# Designing a minibinder against a LytTr domain

Target, a LytTr DNA-binding domain-containing protein from Aminicella lysinilytica: MKCVKYIPIITRDKSTRVRVSDVQAIERDHRKLKVITAEEEYEIYGKIEEVTDYLDSRFYTCMAGCIINLDQVESMEERKIEFFGGNNMVMGRENFAKTRQVYNEHIRNGS

Starting binder, 76 residues: DKAEYLLVDAQSYFEDRGIYGIAREMWDGYLAYRRYRGSRRRQREVLRKVYRILYANRGLSAEARRLLRRVRRLLQ

Predicted complex (target, then binder):
Amino acid sequence: MKCVKYIPIITRDKSTRVRVSDVQAIERDHRKLKVITAEEEYEIYGKIEEVTDYLDSRFYTCMAGCIINLDQVESMEERKIEFFGGNNMVMGRENFAKTRQVYNEHIRNGS
Amino acid sequence: DKAEYLLVDAQSYFEDRGIYGIAREMWDGYLAYRRYRGSRRRQREVLRKVYRILYANRGLSAEARRLLRRVRRLLQ
């Protein structure tokens, strides 16, 4: 049984929703959250803790202010995370090592 | 890019030491640096702000001074 889940994106001027499975990363930028997919970025005001209620075990907090969807990670190499569709980010050595361990377990268990 | 790695290293340094306000400023710098791809001028402004913060905190440890030297080198 599969439920399609969404993160609501409700701003002053726009109401829409984003499939949780399409989210690649959520980044805190000052008082905004950027919800990043392969196709575009969405911005909402709020605390990152408030969005975690919509998320599940596919998501990992790789550093303060950044959550990634492990299903959306294409590869991890040389302190860089590549997402499907071309998005990427870099990480500090310790955070990268920890995240890579979690990612390795995720892809072994989910394949 | 050496600047992106400097910024995430600085973020991690302050976060590990519980200096969360500055760690957030380093994260904000990283995001701004990425946003300003194509504008060398604005990217350098981000690095100058980071330089000032690291300089103010250079007395915390040898690692803080190494981060300061890295950003100074990038600004040369």
């Amino acid at each position: 049984m599969k439920c399609v889940k969404y993160i609501p994106i409700i701003t002053r001027d726009k109401s829409t929703r984003v499939r949780v499975s399409d989210v690649q990363a959520i980044e805190r930028d000052h008082r905004k959250l950027k919800v990043i997919t392969a196709e575009e970025e969405y911005e909402i005001y709020g605390k990152i803790e408030e969005v975690t209620d919509y998320l599940d075990s596919r998501f990992y907090t790789c550093m303060a202010g950044c959550i990634i969807n492990l299903d959306q990670v294409e590869s991890m190499e040389e302190r860089k995370i590549e997402f499907f569709g071309g998005n990427n980010m870099v990480m500090g050595r310790e955070n990268f090592a920890k995240t890579r361990q979690v990612y390795n377990e995720h892809i072994r268990n989910g394949s | 890019d050496k600047a992106e790695y400097l910024l995430v290293d600085a973020q991690s340094y302050f976060e590990d030491r519980g200096i969360y306000g500055i760690a957030r400023e380093m994260w904000d710098g990283y995001l701004a640096y990425r946003r300003y791809r194509g504008s060398r001028r604005r990217q350098r402004e981000v690095l100058r702000k980071v330089y000032r913060i690291l300089y103010a905190n250079r007395g915390l440890s040898a690692e803080a001074r190494r981060l300061l030297r890295r950003v100074r080198r990038l600004l040369q």

The site on the target combined strand residues Met63, Cys66, Val90 and Met91 with charged neighbors: Glu27, Arg28 and Asp29 leading into the His30 loop, and Glu78 and Arg79 in another loop. Helix 1 of the binder lay against the target's Arg79 and Val90. Helix 2 also reached Val90, rested its Trp27 on the target's Glu27, Met63 and Cys66, and ran past Asp29.

All structures and binding outcomes here came from computation, and none was measured. Each variant carried one or two replacements in the binder and was compared with the current lead, the best design up to that point.

## The Val90 strand and the periphery

The first variant, E4Q, altered a helix 1 glutamate that only grazed the target's Val90. Predicted affinity showed no real departure from the starting design, which remained the current lead. Gln4 brushed Val90 just as lightly, suggesting that the negative charge had contributed little at this edge.

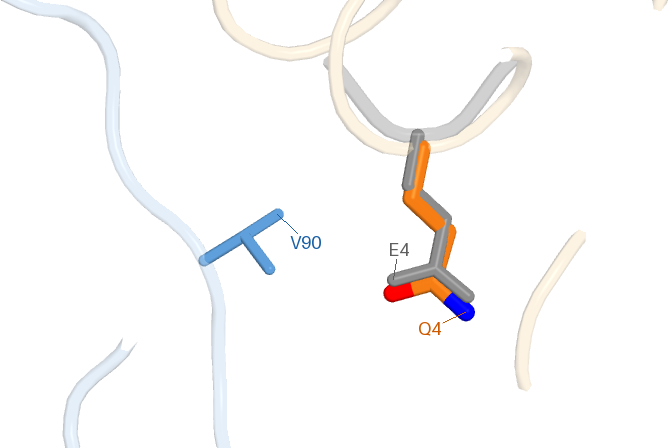
E4Q beside the target's Val90, with the old side chain in gray, the new one in orange and target residues in blue. Each close-up shows one of several predicted models, with close polar atoms joined by dashes; the discussion ignores those that don't recur across predictions.

V8K replaced a valine that lay against the target's Val90, Met91 and Gly92. The computed binding outcome, set against the current lead, was a large loss, and the variant was dropped. It could not be placed reliably on the target. A lysine probably suited this largely nonpolar patch poorly, since burying a charge without a partner costs its favorable contact with water.

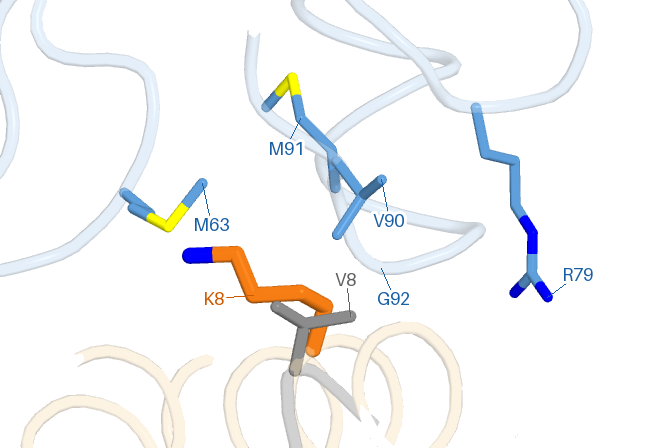
V8K with the target's Met63, Arg79, Val90, Met91 and Gly92.

R66E reversed the charge of a helix 4 residue that had no consistent contact with the target. It was expected to leave affinity essentially intact, and the current lead stood. Glu66 also stayed clear of the target, which likely explained the indifference.

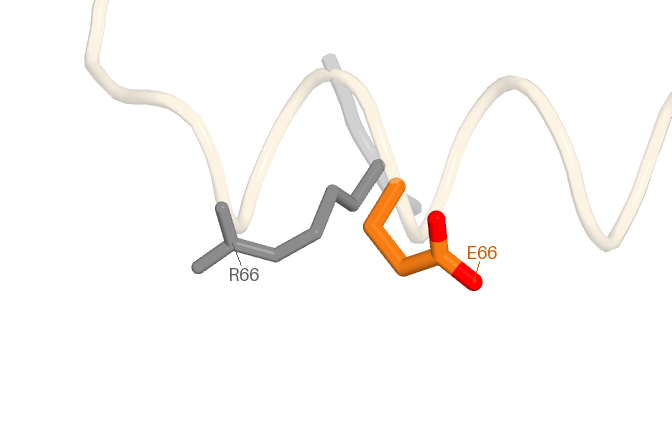
R66E, with no target residue near enough to be drawn.

## The acidic patch and helix 1

L31H and R35E were made together in helix 2. Leu31 had rested on the target's Asp29, while Arg35 had formed a salt bridge with Asp29 and sat near the like-charged target Lys34. In silico, the pair made little difference to affinity, and it was not adopted. His31 packed against the target's Glu27 and Asp29 and hydrogen-bonded to Glu27, but Glu35 now faced the negative Asp29. The binder's Arg34 traded its salt bridge with Glu27 for hydrogen bonds to the target's Asn88, and the binder's Asp28 bonded to the backbone of the target's His30. Gains and losses may have canceled.

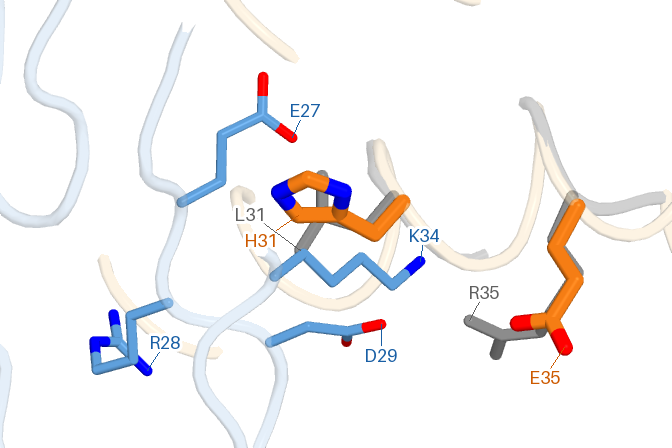
L31H and R35E with the target's Glu27, Arg28, Asp29 and Lys34.

Y5W changed a tyrosine that lay on the target's Arg79 and Val90 and hydrogen-bonded to the backbone of Glu78. In this model, the binder appeared much worse at binding, so Tyr5 was kept. No dependable bound structure emerged. Tryptophan is aromatic too, but it is broader and lacks the hydroxyl, so it may have been unable to reproduce the tyrosine's combination of packing and hydrogen bonding.

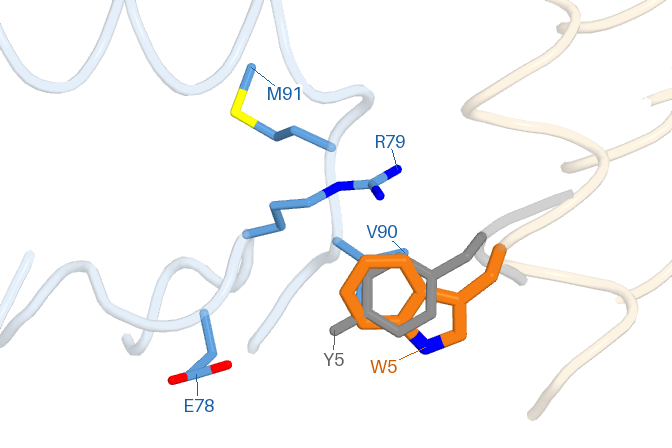
Y5W with the target's Glu78, Arg79, Val90 and Met91.

The next variant combined L31F, at the leucine resting on the target's Asp29, with R37W, at a loop arginine with no lasting target contact. Predicted affinity declined from that of the current lead, and neither replacement was kept. The binding geometry was uncertain, so no contacts could explain the result. A large nonpolar ring may have fitted poorly beside the target's carboxylates, though the loop tryptophan could also have been responsible.

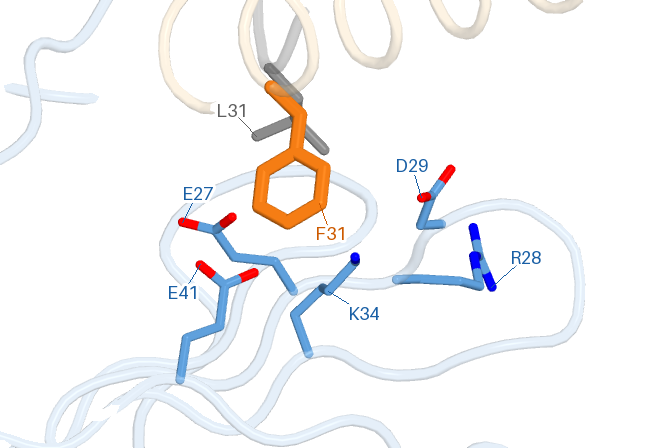
L31F with the target's Glu27, Arg28, Asp29, Lys34 and Glu41.

L31W and R37K revisited the same two residues, the leucine on the target's Asp29 and the free loop arginine. Relative to the current lead, the modelled binding outcome was a loss, and the pair was discarded. Again the binder found no convincing placement. Because lysine preserved the loop's charge, suspicion fell more on bulk at position 31, although that replacement was not tested alone.

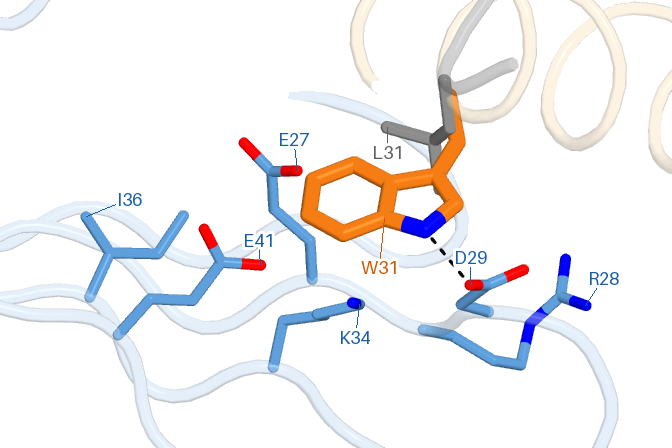
L31W with the target's Glu27, Arg28, Asp29, Lys34, Ile36 and Glu41.

V8L and R34K altered the valine on the target's Val90, Met91 and Gly92 and the arginine paired with the target's Glu27. Together they were expected to leave affinity about where it was, and the current lead was unchanged. Leu8 touched only Val90, and the binder's Lys34 had no stable partner. The binder's Tyr5 lost its packing on Arg79, and its Tyr30 lost a hydrogen bond to the Val90 backbone. However, the binder's Asp9 bonded to the backbone of the target's Arg93, while Ser12 met Gly92 and bonded to the Glu94 backbone. These new helix 1 contacts may have compensated.

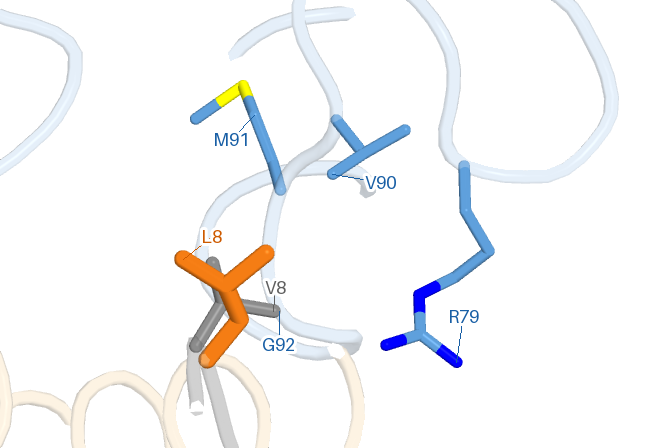
V8L with the target's Arg79, Val90, Met91 and Gly92.

Y5E was paired with R24Q. Tyr5 had contacted the target's Glu78, Arg79 and Val90, and Arg24 had leaned on the target's Arg28 despite their shared charge. In silico, affinity fell sharply, and the variant was set aside. No trustworthy complex was obtained. Glutamine might have eased the repulsion from Arg28, but any such benefit was apparently outweighed, plausibly by removal of the ring at position 5.

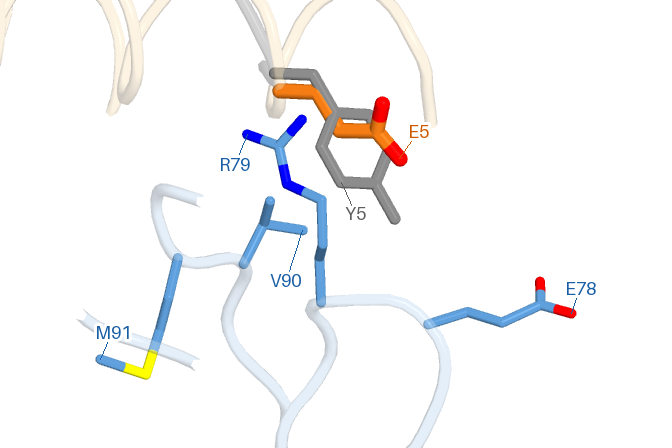
Y5E with the target's Glu78, Arg79, Val90 and Met91.

## Met63 and the His30 loop

Q11M and A62P changed a helix 1 glutamine that skimmed the target's Met63 and Asn95 and a helix 4 alanine away from the interface. In this model, the binder appeared better at binding, and the variant became the current lead. Met11 packed against Met63, whereas Pro62 made no regular target contact. A flexible, nonpolar side chain meeting another methionine was the likelier explanation, but an indirect effect of the proline could not be excluded.

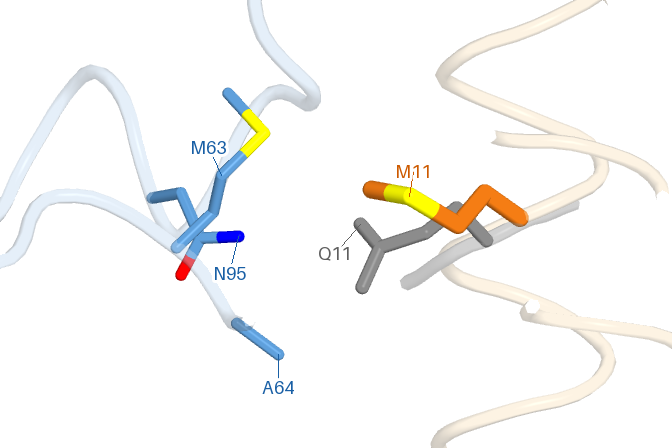
Q11M with the target's Met63, Ala64 and Asn95.

D28Y replaced a helix 2 aspartate that, in the current lead, packed against and hydrogen-bonded to the target's His30 but lay close to the negative Asp29. Predicted affinity showed a large improvement, and this variant took over as the current lead. Tyr28 lay against both Asp29 and His30. The hydrogen bond was gone, as was the packing of the binder's Arg24 on the target's Arg28. This single replacement probably helped both by removing charge repulsion and by laying a broad ring against the loop.

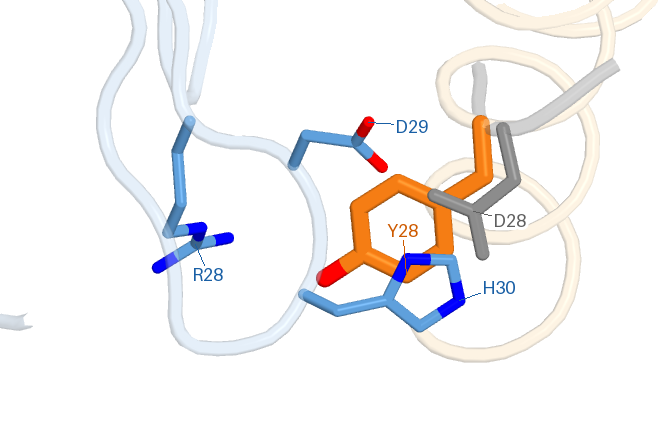
D28Y with the target's Arg28, Asp29 and His30.

D9E and Y28F lengthened the aspartate that formed a salt bridge with the target's Arg79 and removed the hydroxyl from the tyrosine on Asp29 and His30. The computed binding outcome was a loss against the current lead, so Asp9 and Tyr28 stayed. Glu9 bridged to both Arg79 and Arg93 of the target, and Phe28 kept the ring's packing partners. The contacts did not explain the decline, which could have come from either replacement.

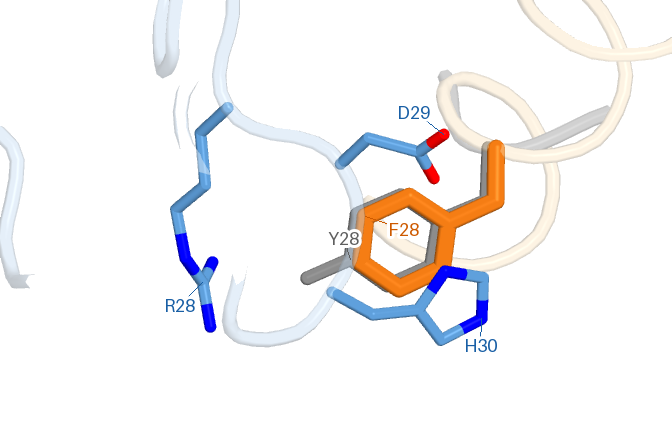
Y28F with the target's Arg28, Asp29 and His30.

## Around Arg79 and Val90, and the neighboring surfaces

Y5Q removed the ring that lay on the target's Arg79 and Val90 and hydrogen-bonded to the Glu78 backbone. It was expected to lower affinity and was not carried forward. Gln5 retained only the packing on Arg79. The binder's Tyr30 also stopped packing on Val90, and its Arg34 left the target's Glu27 for the Asn88 backbone. Taken with the tryptophan and glutamate variants, this suggested that Tyr5 helped to seat both helices.

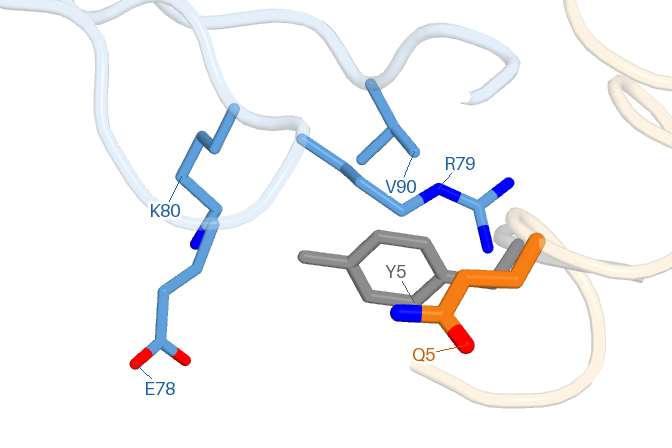
Y5Q with the target's Glu78, Arg79, Lys80 and Val90.

L60R placed a charge in helix 3, where the leucine had no persistent contact with the target. In silico, affinity was scarcely altered, and the current lead was retained. Arg60 found no target partner either, so the position probably lay too far from the site to matter.

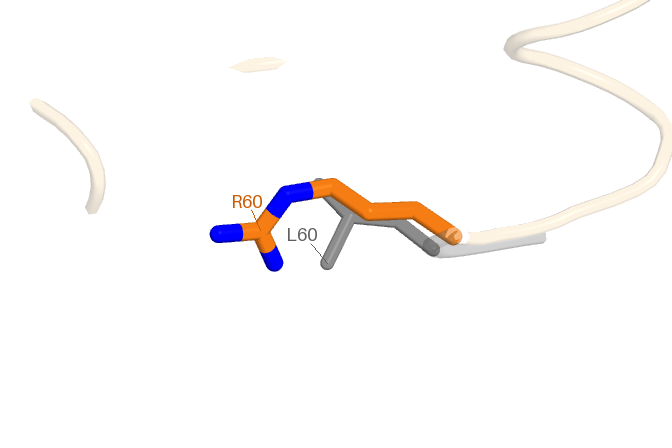
L60R, with no target residue within drawing range.

V8L returned, this time with Y30F. In the current lead, Val8 touched the target's Val90 and Met91, and Tyr30 packed against Val90 while hydrogen-bonding to its backbone. In this model, the pair left the binder far worse at binding, and it was rejected. Leu8 and Phe30 kept the packing partners, but the bond to Val90 vanished, as did the bond from Tyr5 to the Glu78 backbone. New links from the binder's Asp9 to the target's Arg93, and from its Asp16 to the target's Lys98, did not make up the difference.

The missing hydroxyl was a plausible cause, since Leu8 had been tolerated earlier. Yet that earlier variant had also lost the Tyr30 bond without penalty, so the bond alone was an incomplete explanation.

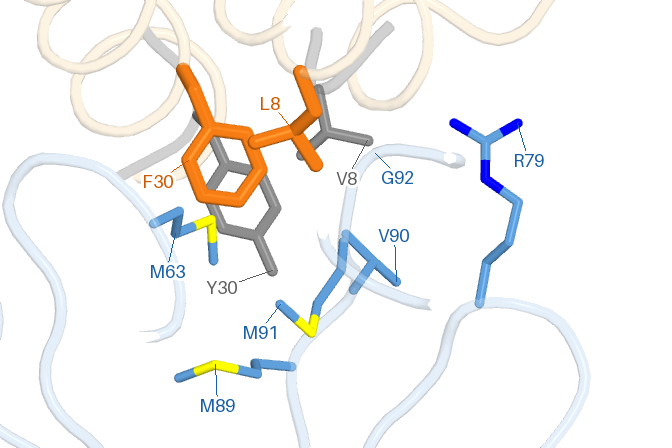
V8L and Y30F with the target's Met63, Arg79, Met89, Val90, Met91 and Gly92.

M11V and L31F changed the methionine on the target's Met63 and the leucine that now lay on both Glu27 and Asp29. Predicted affinity declined steeply from the current lead, which kept its place. Val11 no longer reached the target. Phe31 had the same partners as the leucine, but the binder's Trp27 lost its hydrogen bond to the backbone of the target's Arg28, and the binder's Arg34 moved from Glu27 to the Asn88 backbone. Both a shortened side chain at position 11 and crowding at position 31 may have contributed.

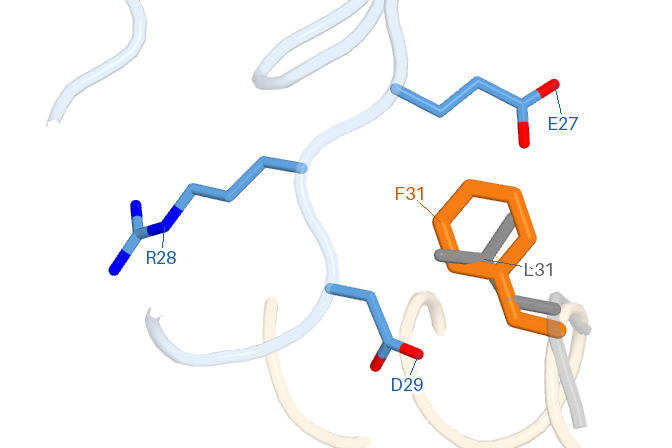
L31F with the target's Glu27, Arg28 and Asp29.

Y30M acted alone on the tyrosine that packed against and hydrogen-bonded to the target's Val90. With the current lead as the comparison, the modelled binding outcome was a large loss, and Tyr30 was retained. Met30 held no stable contact with the target. A flexible nonpolar chain apparently could not substitute for a rigid ring tipped with a hydroxyl.

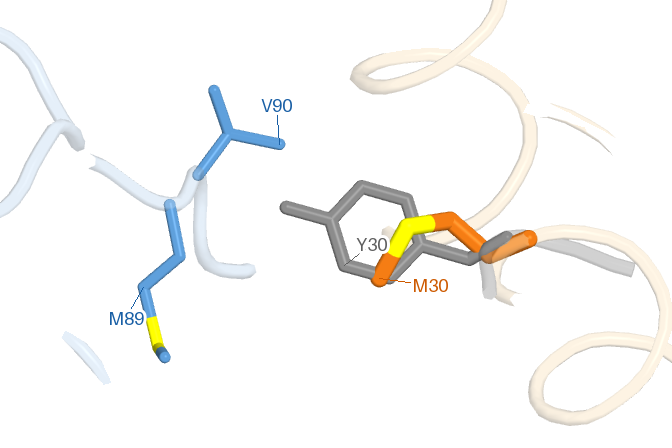
Y30M with the target's Met89 and Val90.

D9W and S12D replaced the aspartate paired with the target's Arg79 and a serine that lightly touched Gly92 and Asn95. They were expected to lower affinity, and neither was adopted. Trp9 made no consistent target contact, while Asp12 remained as marginal as the serine. The binder's Arg37 gained a hydrogen bond to the target's Asn88, but its Arg35 lost the salt bridge to Asp29. Forfeiting that pairing and the one with Arg79 was a plausible cause.

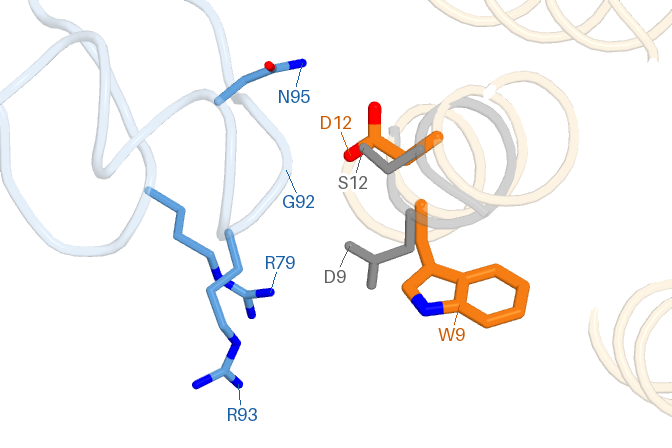
D9W and S12D with the target's Arg79, Gly92, Arg93 and Asn95.

## What the target asked of a binder

The best design carried Q11M, D28Y and A62P. It was predicted to bind far better than the starting design, and its interface was modelled with confidence.

Final binder: DKAEYLLVDAMSYFEDRGIYGIAREMWYGYLAYRRYRGSRRRQREVLRKVYRILYANRGLSPEARRLLRRVRRLLQ

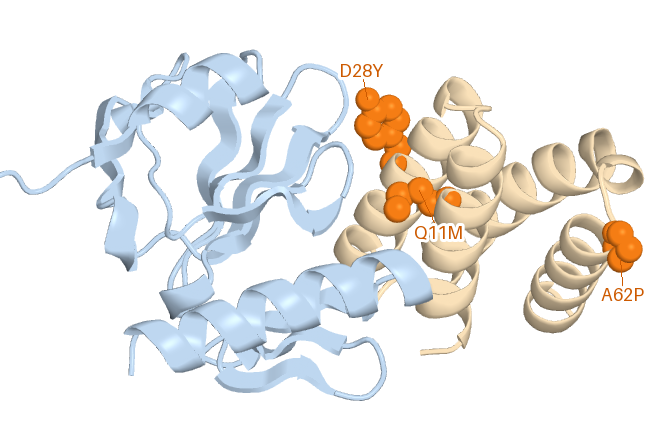
The final complex, with the target in pale blue, the binder in pale orange and the side chains that differ from the start as orange spheres.

The predictions favored tyrosines at binder positions 5 and 30, each packing on the target's Val90 and hydrogen-bonding to target backbone. They favored another at position 28, against Asp29 and His30, which gave the clearest gain from a single replacement. Position 8 suited a compact nonpolar residue, and position 11 appeared to benefit from one long enough to reach Met63. The binder's Trp27 lay on Met63 and Cys66 in both the starting and final designs, but was never varied.

Around this core, the favored design kept salt bridges from the binder's Asp9 to the target's Arg79, from Arg34 to Glu27 and from Arg35 to Asp29, although the last two could be given up when other contacts formed. The predictions argued against lysine at position 8, aspartate at position 28 and replacing the tyrosines at positions 5 and 30. Less firmly, since it was seen only in paired replacements, they disfavored phenylalanine or tryptophan at position 31, where leucine or histidine fitted. The charge changes at positions 4, 60 and 66, at or beyond the rim of the interface, made little predicted difference.